The target is bacterial 6,7-dimethyl-8-ribityllumazine synthase.

Target sequence (its residues carry no prefix): MAKILEGDSYGQGLRLGIVVSRFNEFVTRSMLDGALNELRRARVREADITVVWVPGAREIPVAGLKLVENEKPDAIIALGCIIRGETSHYEHIAQSVSDGIQRVALEKKVPVGFGVLTVETMEQAMERAGGKFGNRGRDTARSALEMARLVQLLEDESEKEKTLERLIEDELKR

Starting antibody Fv (heavy chain H: and light chain L:, each numbered sequentially): VH: QVQLQESGPGLVAPSQSLSITCTVSGFSVADNHVNWVRQPPGKGLEWLGMIETYNITEYNSALKSRLSISKDNSKSQVFLKMNSLHTDDTARYYCARSHFALFDYWGQGTTVTVSS VL: DIVLTQSPASLSASVGETVTITCRASGNIYRELAWYQQKQGKSPQLLVYYASMLADGVPSRFSGSGSGTQYSLKINSLQPDDFGSYYCQHVSGPYTFGGGTKLEIK

Co-folded model of the target and the binder:
Amino acid sequence: MAKILEGDSYGQGLRLGIVVSRFNEFVTRSMLDGALNELRRARVREADITVVWVPGAREIPVAGLKLVENEKPDAIIALGCIIRGETSHYEHIAQSVSDGIQRVALEKKVPVGFGVLTVETMEQAMERAGGKFGNRGRDTARSALEMARLVQLLEDESEKEKTLERLIEDELKR
Amino acid sequence: QVQLQESGPGLVAPSQSLSITCTVSGFSVADNHVNWVRQPPGKGLEWLGMIETYNITEYNSALKSRLSISKDNSKSQVFLKMNSLHTDDTARYYCARSHFALFDYWGQGTTVTVSS
Amino acid sequence: DIVLTQSPASLSASVGETVTITCRASGNIYRELAWYQQKQGKSPQLLVYYASMLADGVPSRFSGSGSGTQYSLKINSLQPDDFGSYYCQHVSGPYTFGGGTKLEIK
Repeated sequence: MAKILEGDSYGQGLRLGIVVSRFNEFVTRSMLDGALNELRRARVREADITVVWVPGAREIPVAGLKLVENEKPDAIIALGCIIRGETSHYEHIAQSVSDGIQRVALEKKVPVGFGVLTVETMEQAMERAGGKFGNRGRDTARSALEMARLVQLLEDESEKEKTLERLIEDELKR
Repeated sequence: QVQLQESGPGLVAPSQSLSITCTVSGFSVADNHVNWVRQPPGKGLEWLGMIETYNITEYNSALKSRLSISKDNSKSQVFLKMNSLHTDDTARYYCARSHFALFDYWGQGTTVTVSS
Repeated sequence: DIVLTQSPASLSASVGETVTITCRASGNIYRELAWYQQKQGKSPQLLVYYASMLADGVPSRFSGSGSGTQYSLKINSLQPDDFGSYYCQHVSGPYTFGGGTKLEIK
């Protein structure tokens, strides 16, 4: 029988770092709200969350690196919004940010939830940041929690056993 | 249906403290932002501050030393406290929900007069 | 902090006229600007967000425009219900309001 490992979304005891771009703050603040609401519902303590604002998406990788080094989070959540009509280079910026934060994740062995919207219009951004298509910030936070727990499972057999017990308990409460 | 309603003291003496309650329905104060805005008679709107998830607060920098915003999620209430009142604090006080940093729902406002 | 300067402070106009109200920011606000209407004795109501998008239920005779430091609200074919005060707001912190423009019937 294949060994199957999955992280749950139970956040008690996890430390989270959030890096959020101020560019298109109209959208990114709503994404941050969604992320924070998800972390609160997952029982992450306020004291275990560090939020860092950066001027633009390009600054996310360096801020993420310093956040990992200084705060030692179990996962990083990166939030940003790039709208196609704002620059002729938006695909390059999105790719550069993605590559940069992934390098931080691999070098520092800290999972990263990548929640940078790349959309055509402000309406599309709002629809995905708390509108009718959900909140990318919330979904990114959930992914970061799951990855933080999965990393623990892979590094510690006793944590794997505790996580399985919580998953069974959570399912019985459904 | 989203609703906000302010309740305050009406008349307050100078140097005392102001307390106003915003009672909301149709949304969760735990998951939403609530703002306080005031309007002196015949004058414009002035943002005072807000409370976010995790009880994070932000205040107008000019008034920060006198303001305190808190909430009680179980009662669906948000509270504004302002210390060391002056007659210039006479105004209509509003609470408003923000979504995308836009104040999309406002209470009707409550008038507070600071006079001896 | 960003300072918003609205002009004119007051404006008289007749039903059917077209008026324009301006909002000047002390620095670039990247279209993060909203417009509110406040009728006498009532709470403010959102008209326009992100400089040019109409809020739900707002008639198309209202339009917003601008970028950088200069923004405008235009009201075509004024109706009796349009008279009142108009405020611009910078929608990222601090949440600064302009001083307002009072639109009165001539």

Every structure and every effect on binding described here is predicted by computation, and none is measured.

## Design 1: L:Glu32→Ile + L:Tyr50→His

In the starting design, which is the first template, L:Glu32 hydrogen-bonds to the backbone of target Glu25, and L:Tyr50 rests against Met122. How does L:Glu32→Ile + L:Tyr50→His look for binding?

Poor: predicted binding deteriorates, and the template stays. The variant cannot be placed reliably on the target. Isoleucine's side chain cannot hydrogen-bond, and histidine offers methionine a smaller, more polar ring, so either mutation could be responsible.

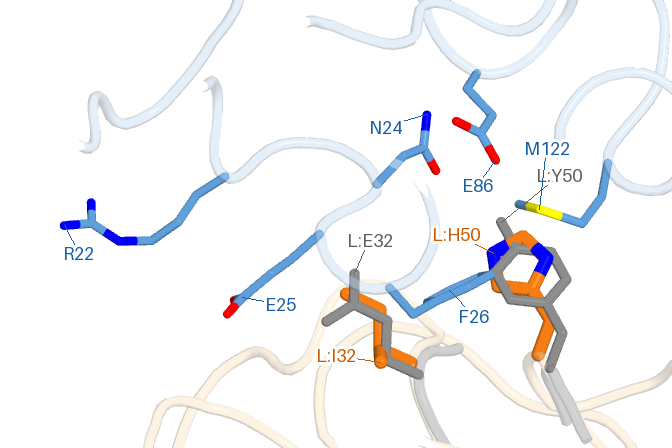
L:Glu32→Ile + L:Tyr50→His near Glu25, Phe26 and Met122, with old side chains gray, new ones orange and target residues blue. In every panel, a dashed line is a polar contact in that particular model; the text follows the consensus of the predictions, so the two can differ.

## Design 2: L:Val91→Leu

L:Val91, in CDR-L3, touches Phe26 on a target helix. Is binding better after L:Val91→Leu, or not?

Far better, the prediction says, and this becomes the template. Leucine meets the same ring, and its longer nonpolar side chain probably fills the space more snugly. Elsewhere, H:Thr53 gains a hydrogen bond to Arg40, H:Tyr54 reaches Val44 and H:Phe100 reaches Gly130, while H:Asp31 stops leaning on Asn37.

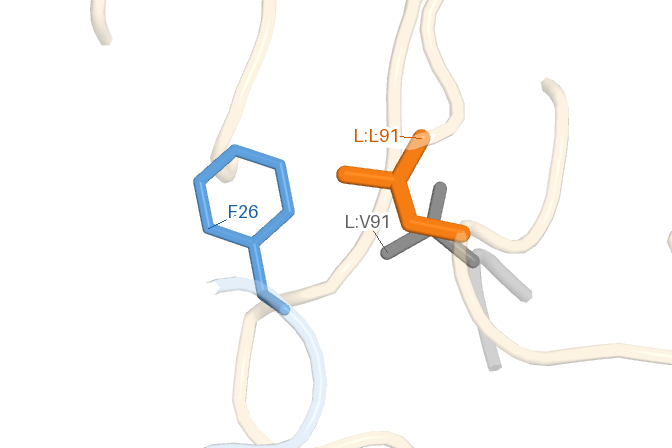
L:Val91→Leu beside target Phe26.

## Design 3: H:Phe100→Glu

H:Phe100, in CDR-H3, nestles among Phe26, Ser30, Met126, Ala129 and Gly130. At a best estimate, does H:Phe100→Glu strengthen, weaken or preserve binding?

It weakens binding greatly, by this prediction, and is dropped. No dependable bound structure emerges. A carboxylate in this largely nonpolar pocket would probably give up its surrounding water with little in return.

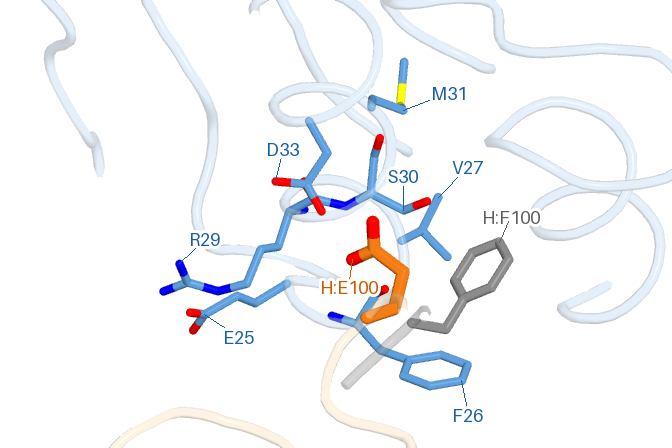
H:Phe100→Glu laid onto the template's pose, near target Phe26, Arg29 and Ser30.

## Design 4: H:Ala101→Thr

H:Ala101, also in CDR-H3, has no consistent contact with the target. If the binder must be at least as good as the template, does H:Ala101→Thr clear that bar?

Yes, it is predicted to surpass the template, and it takes over. Threonine reaches Glu25 and Arg29, plausibly putting an idle position to use. The surroundings adjust too: H:His33 meets Arg29, H:Thr53 trades its Arg40 hydrogen bond for packing, H:Asn55 gains a backbone hydrogen bond to Glu46, and CDR-H3 lets go of Gly130.

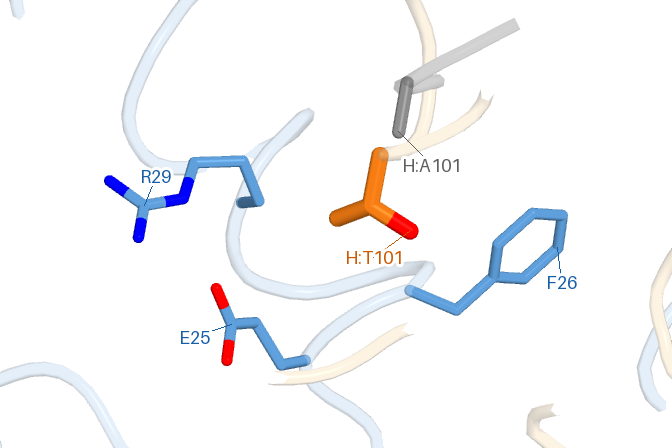
H:Ala101→Thr with target Glu25, Phe26 and Arg29.

## Design 5: H:Tyr54→Phe + L:Glu32→Tyr

H:Tyr54, in CDR-H2, lies against Leu36, Arg40, Glu46 and Ile49 and hydrogen-bonds to the backbone of Leu39, Arg40 and Val44. L:Glu32 touches Asn24 and Phe26 and bonds to the backbone of Glu25 and Phe26. How does H:Tyr54→Phe + L:Glu32→Tyr look?

Very poor: computed binding falls sharply, and neither mutation is kept. H:Phe54 retains the ring contacts and L:Tyr32 touches Phe26, but both positions lose their bonds to the target backbone. This pair alone cannot show which loss matters.

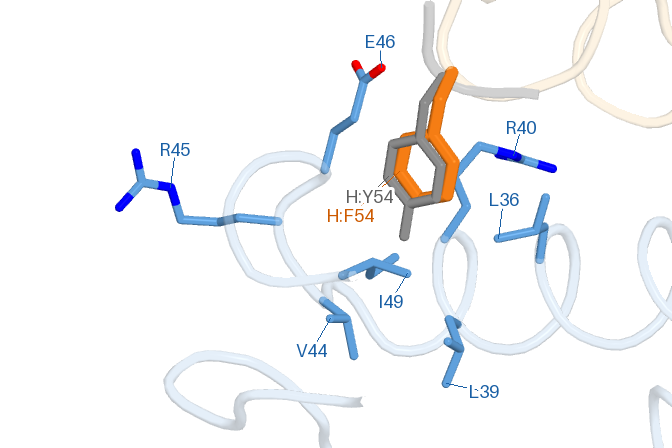
H:Tyr54→Phe among target Leu36, Arg40, Glu46 and Ile49.

## Design 6: L:Glu32→Tyr

L:Glu32 holds CDR-L1 to the backbone of Glu25 and Phe26. Is binding better after L:Glu32→Tyr alone, or not?

It is predicted to be much worse, so the template stands. The variant has no trustworthy placement, but this mutation alone is enough for a loss like the previous one. Glutamate probably accepts hydrogen bonds from exposed backbone amides at the start of the target helix, a role that a bulky ring fills badly.

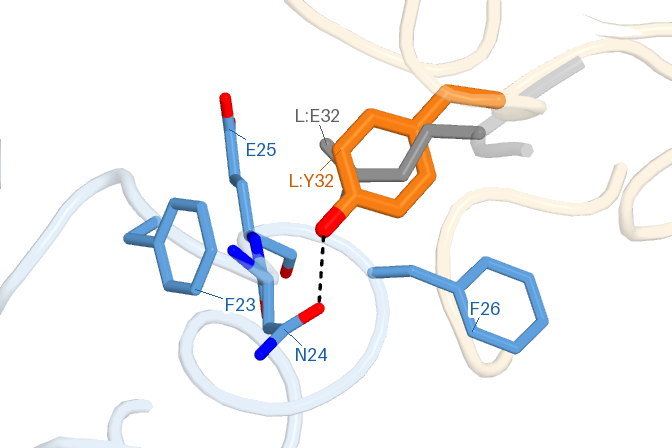
L:Glu32→Tyr beside target Asn24, Glu25 and Phe26.

## Design 7: H:Asp31→Gln + H:Phe100→Val

H:Asp31, in CDR-H1, forms a salt bridge with Arg40, while H:Phe100 contacts Phe26, Ser30, Met126 and Ala129. Would H:Asp31→Gln + H:Phe100→Val strengthen, weaken or preserve binding?

The pair severely weakens modelled binding and is set aside. Its contacts are too uncertain to describe. Valine is nonpolar but may be too short for the pocket; glutamine also removes a charge, so the blame cannot be assigned to one mutation.

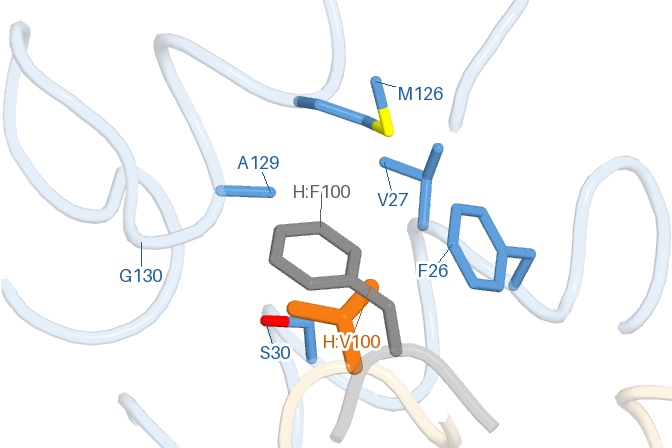
H:Phe100→Val among target Phe26, Ser30, Met126 and Ala129.

## Design 8: H:Asp31→Glu + H:Thr101→Glu

H:Asp31 pairs with Arg40, and H:Thr101 sits against Glu25 and Arg29. Does H:Asp31→Glu + H:Thr101→Glu at least match the template?

No, its predicted binding falls far short, and the template remains. H:Glu31 touches Asn37 and pairs with Arg41, and H:Glu101 pairs with Arg29, but H:Thr53 loses Leu36 and Asn37. The longer side chains may displace CDR-H2, or H:Glu101 may repel Glu25. New salt bridges evidently do not guarantee a gain.

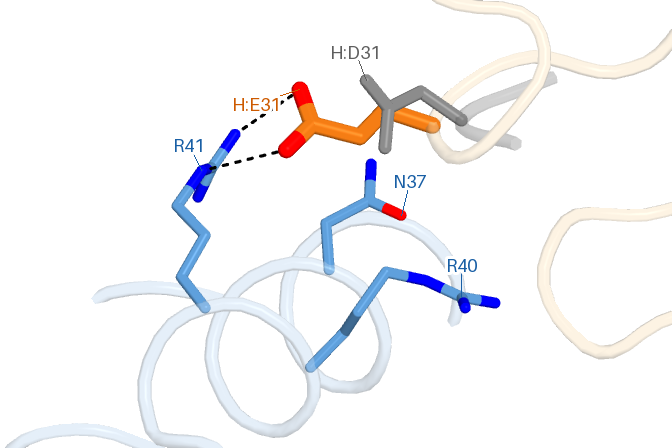
H:Asp31→Glu with target Asn37, Arg40 and Arg41.

## Design 9: H:Thr53→Ser

H:Thr53, in CDR-H2, fits against Leu36 and Arg40 and hydrogen-bonds to Asn37. What is the outlook for H:Thr53→Ser?

Poor: predicted binding deteriorates steeply, and threonine stays. Serine only grazes Asn37 and Arg40, and H:Asn55 loses its backbone bond to Glu46, although H:Ala30 gains one to Arg40. In this template, threonine's methyl group seems to help seat the loop on the helix.

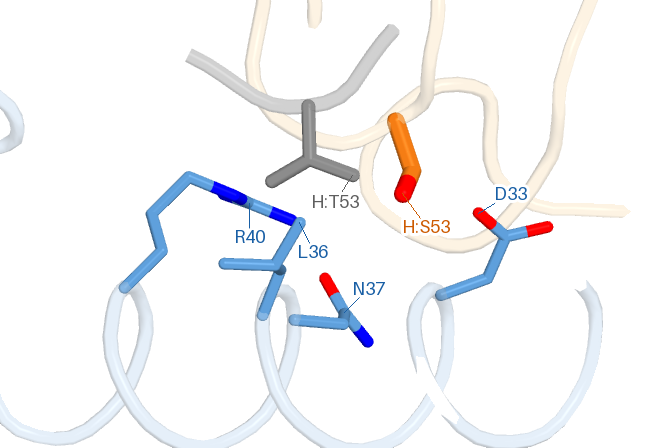
H:Thr53→Ser near target Asp33, Leu36, Asn37 and Arg40.

## Design 10: L:Ser92→Tyr

L:Ser92, in CDR-L3, lies close to Glu25 and hydrogen-bonds to it. Does L:Ser92→Tyr make binding better, or not?

No, computed binding is far worse, and the mutation is discarded. With no reliable bound arrangement, the cause is uncertain. Tyrosine keeps a hydroxyl but carries it much farther out, on a ring that may not fit.

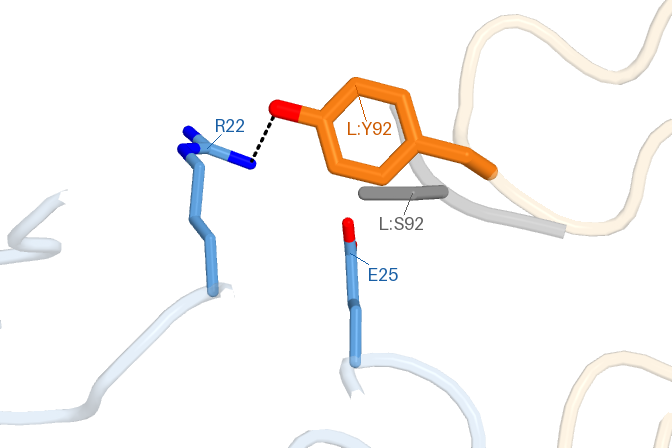
L:Ser92→Tyr beside target Arg22 and Glu25.

## Design 11: H:His33→Thr + L:Gly93→Thr

H:His33, in CDR-H1, touches Arg29 and hydrogen-bonds to target Asp33. L:Gly93, in CDR-L3, offers only a backbone hydrogen bond to Glu25. Is H:His33→Thr + L:Gly93→Thr likely to strengthen, weaken or preserve binding?

It strengthens binding, by this prediction, and both mutations enter the template. L:Thr93 keeps the backbone bond and adds hydrogen bonds to Arg22, Glu25 and Arg29, while L:Tyr95 gives up Glu25. H:Thr33 scarcely reaches Asp33. The new polar network is a plausible source of the gain, but neither mutation is tested alone.

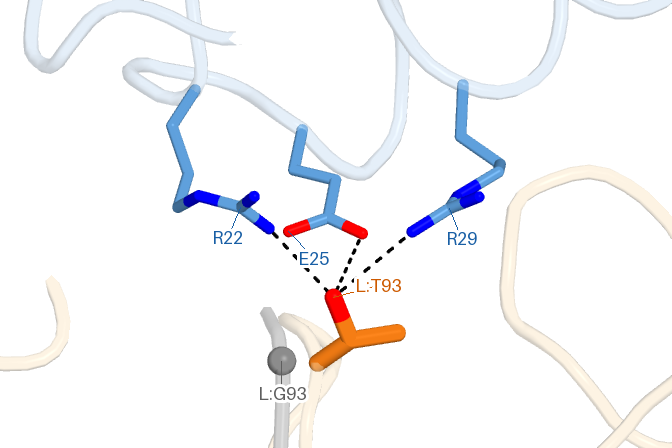
L:Gly93→Thr with target Arg22, Glu25 and Arg29.

## Design 12: H:Thr53→Ser

In the updated template, H:Thr53 still contacts Leu36 and Arg40 and bonds to Asn37. Does H:Thr53→Ser give a binder at least as good?

Yes, it roughly matches the template in predicted binding, though it does not replace it. This time serine holds on to Leu36 and the Asn37 hydrogen bond, and H:Asp31 gains a salt bridge with Arg41. The methyl group's value apparently depends on the surrounding sequence, and it may be dispensable when the loop stays seated.

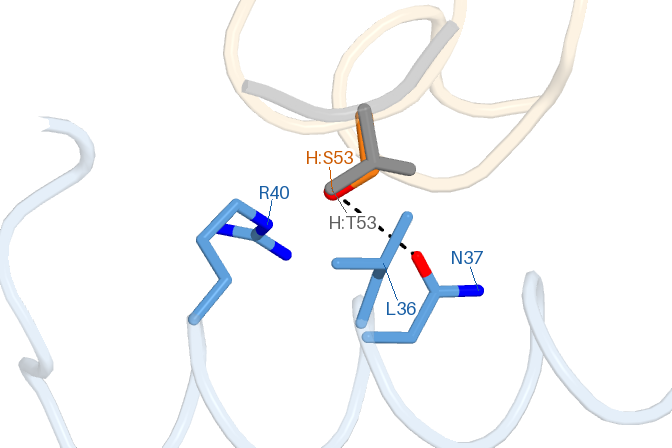
H:Thr53→Ser beside target Leu36, Asn37 and Arg40.

## Design 13: H:Glu52→Asp

H:Glu52, in CDR-H2, forms a salt bridge with Arg29 while lying near the like charge of Asp33. How does binding look with H:Glu52→Asp?

Very poor: a large loss is predicted, and glutamate stays. Aspartate loses Arg29 and merely brushes Leu36, and H:Tyr54 no longer rests on Leu39. The charge is the same, so the likely problem is a side chain one carbon too short.

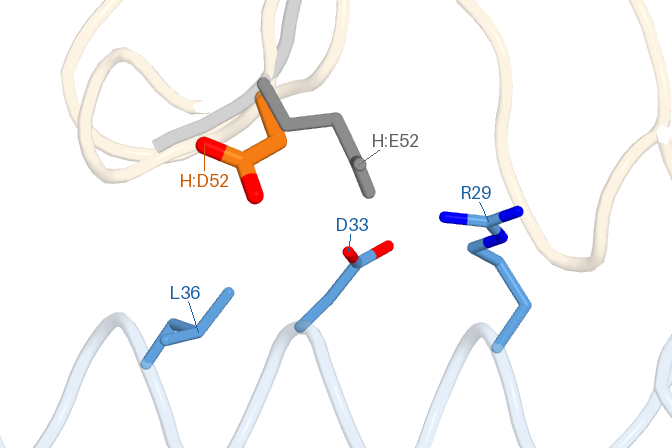
H:Glu52→Asp near target Arg29, Asp33 and Leu36.

## Design 14: H:Asp31→Ser

H:Asp31 pairs with Arg40, touches Asn37 and bonds to it through the binder's backbone. Is binding better after H:Asp31→Ser, or not?

No better: it is predicted to be about unchanged, and the template is kept. Serine retains only the backbone bond to Asn37. The salt bridge seems to contribute little, perhaps because water competes for both charges.

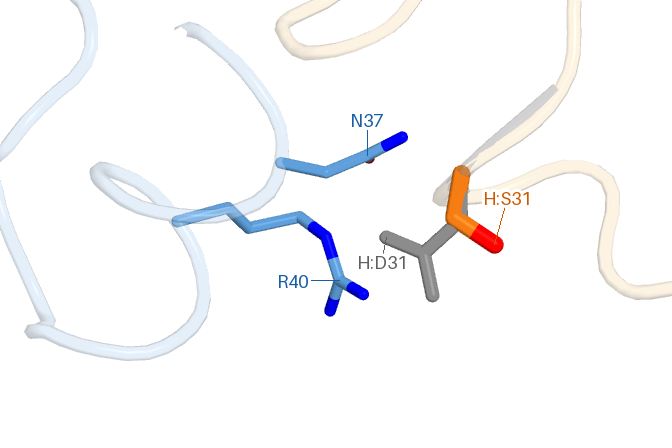
H:Asp31→Ser with target Asn37 and Arg40.

## Design 15: H:Tyr54→Phe

H:Tyr54 now sits among Leu36, Leu39, Arg40, Val44, Glu46 and Ile49, bonding to the backbone of Leu39, Arg40 and Val44. Does H:Tyr54→Phe alone strengthen, weaken or preserve binding?

It roughly preserves computed binding, leaving the template in place. Phenylalanine loses the hydrogen bonds and the Val44 contact but keeps the other neighbours. The ring therefore appears to matter more than the hydroxyl, which also points to L:Glu32→Tyr as the main problem in design 5, although the templates differ.

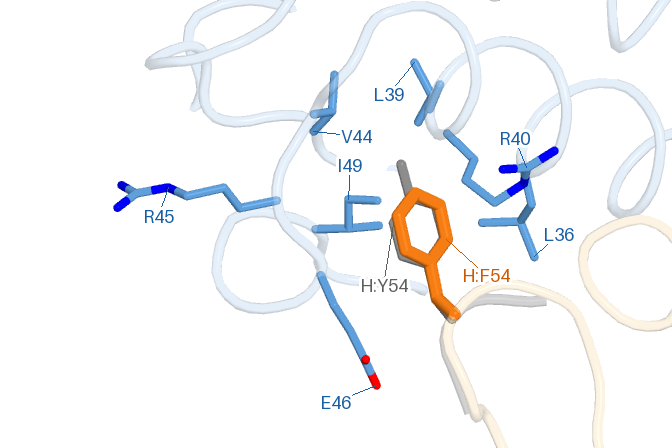
H:Tyr54→Phe among target Leu36, Leu39, Arg40, Val44 and Ile49.

## Design 16: H:Glu52→Gln

H:Glu52 lies between its salt-bridge partner Arg29 and the acidic Asp33. Does H:Glu52→Gln meet the bar set by the template?

Yes, it is predicted to be about level, and the template stays. Glutamine hydrogen-bonds to Arg29, H:Asn55 regains its backbone bond to Glu46, and H:Tyr54 eases off Leu39. Relief from repulsion by Asp33 may offset the lost salt bridge. Set beside aspartate, glutamine suggests that reach matters more than charge here.

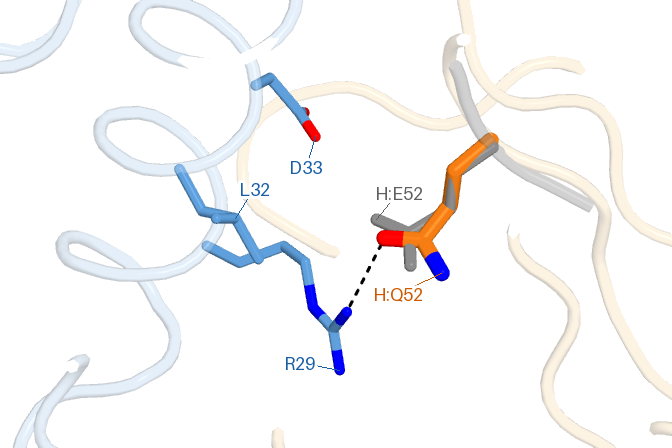
H:Glu52→Gln near target Arg29, Leu32 and Asp33.

## Design 17: H:Glu58→Tyr

H:Glu58, in CDR-H2, also forms a salt bridge with Arg29. How does H:Glu58→Tyr look for binding?

Unremarkable: predicted binding is about the same, and the mutation is not carried forward. Tyrosine lies against Arg29 and hydrogen-bonds to Trp53 on a target strand, which plausibly makes up for the lost charge pair.

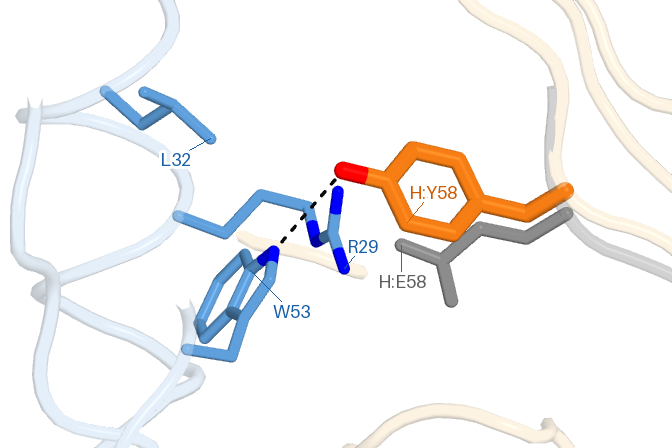
H:Glu58→Tyr with target Arg29, Leu32 and Trp53.

## Which design ranks highest?

Design 11 does, with predicted binding far better than the start and a confidently modelled interface. It carries L:Val91→Leu + H:Ala101→Thr + H:His33→Thr + L:Gly93→Thr.

Its sequence is: VH: QVQLQESGPGLVAPSQSLSITCTVSGFSVADNTVNWVRQPPGKGLEWLGMIETYNITEYNSALKSRLSISKDNSKSQVFLKMNSLHTDDTARYYCARSHFTLFDYWGQGTTVTVSS VL: DIVLTQSPASLSASVGETVTITCRASGNIYRELAWYQQKQGKSPQLLVYYASMLADGVPSRFSGSGSGTQYSLKINSLQPDDFGSYYCQHLSTPYTFGGGTKLEIK

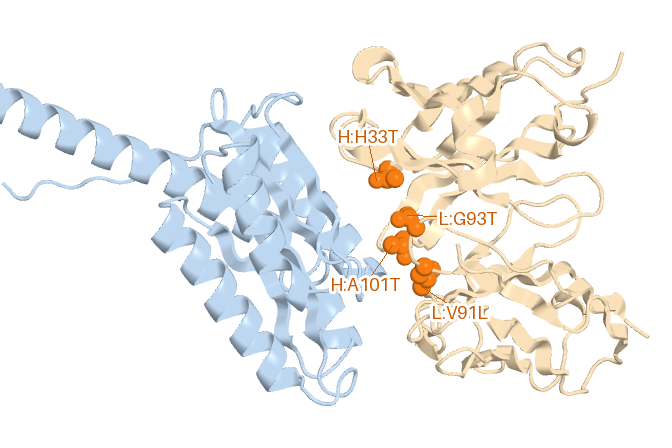
The final complex, with the target pale blue, the binder pale orange and side chains that differ from the start as orange spheres.

## What does this target want from a binder?

The predictions favor close nonpolar packing around target Phe26, with leucine at L:91 and phenylalanine at H:100, which also reaches Met126 and Ala129. Beside that patch they favor glutamate at L:32 for the target backbone, and small hydroxyl-bearing residues near Glu25 and Arg29: serine at L:92, threonine at H:101, and threonine at L:93, which is tested only together with H:Thr33.

In CDR-H2, they favor a polar side chain at H:52 long enough to reach Arg29, either glutamate or glutamine. Tyrosine and phenylalanine serve about equally at H:54, against Leu36 and Ile49. Threonine is the safer choice at H:53, since serine holds up in only one of two templates. H:31 tolerates serine and H:58 tolerates tyrosine, so neither salt bridge appears essential on its own.

The predictions argue against an acid at H:100, a shortened side chain at H:52, a bulky ring at L:32 or L:92, and glutamates at H:31 and H:101 together.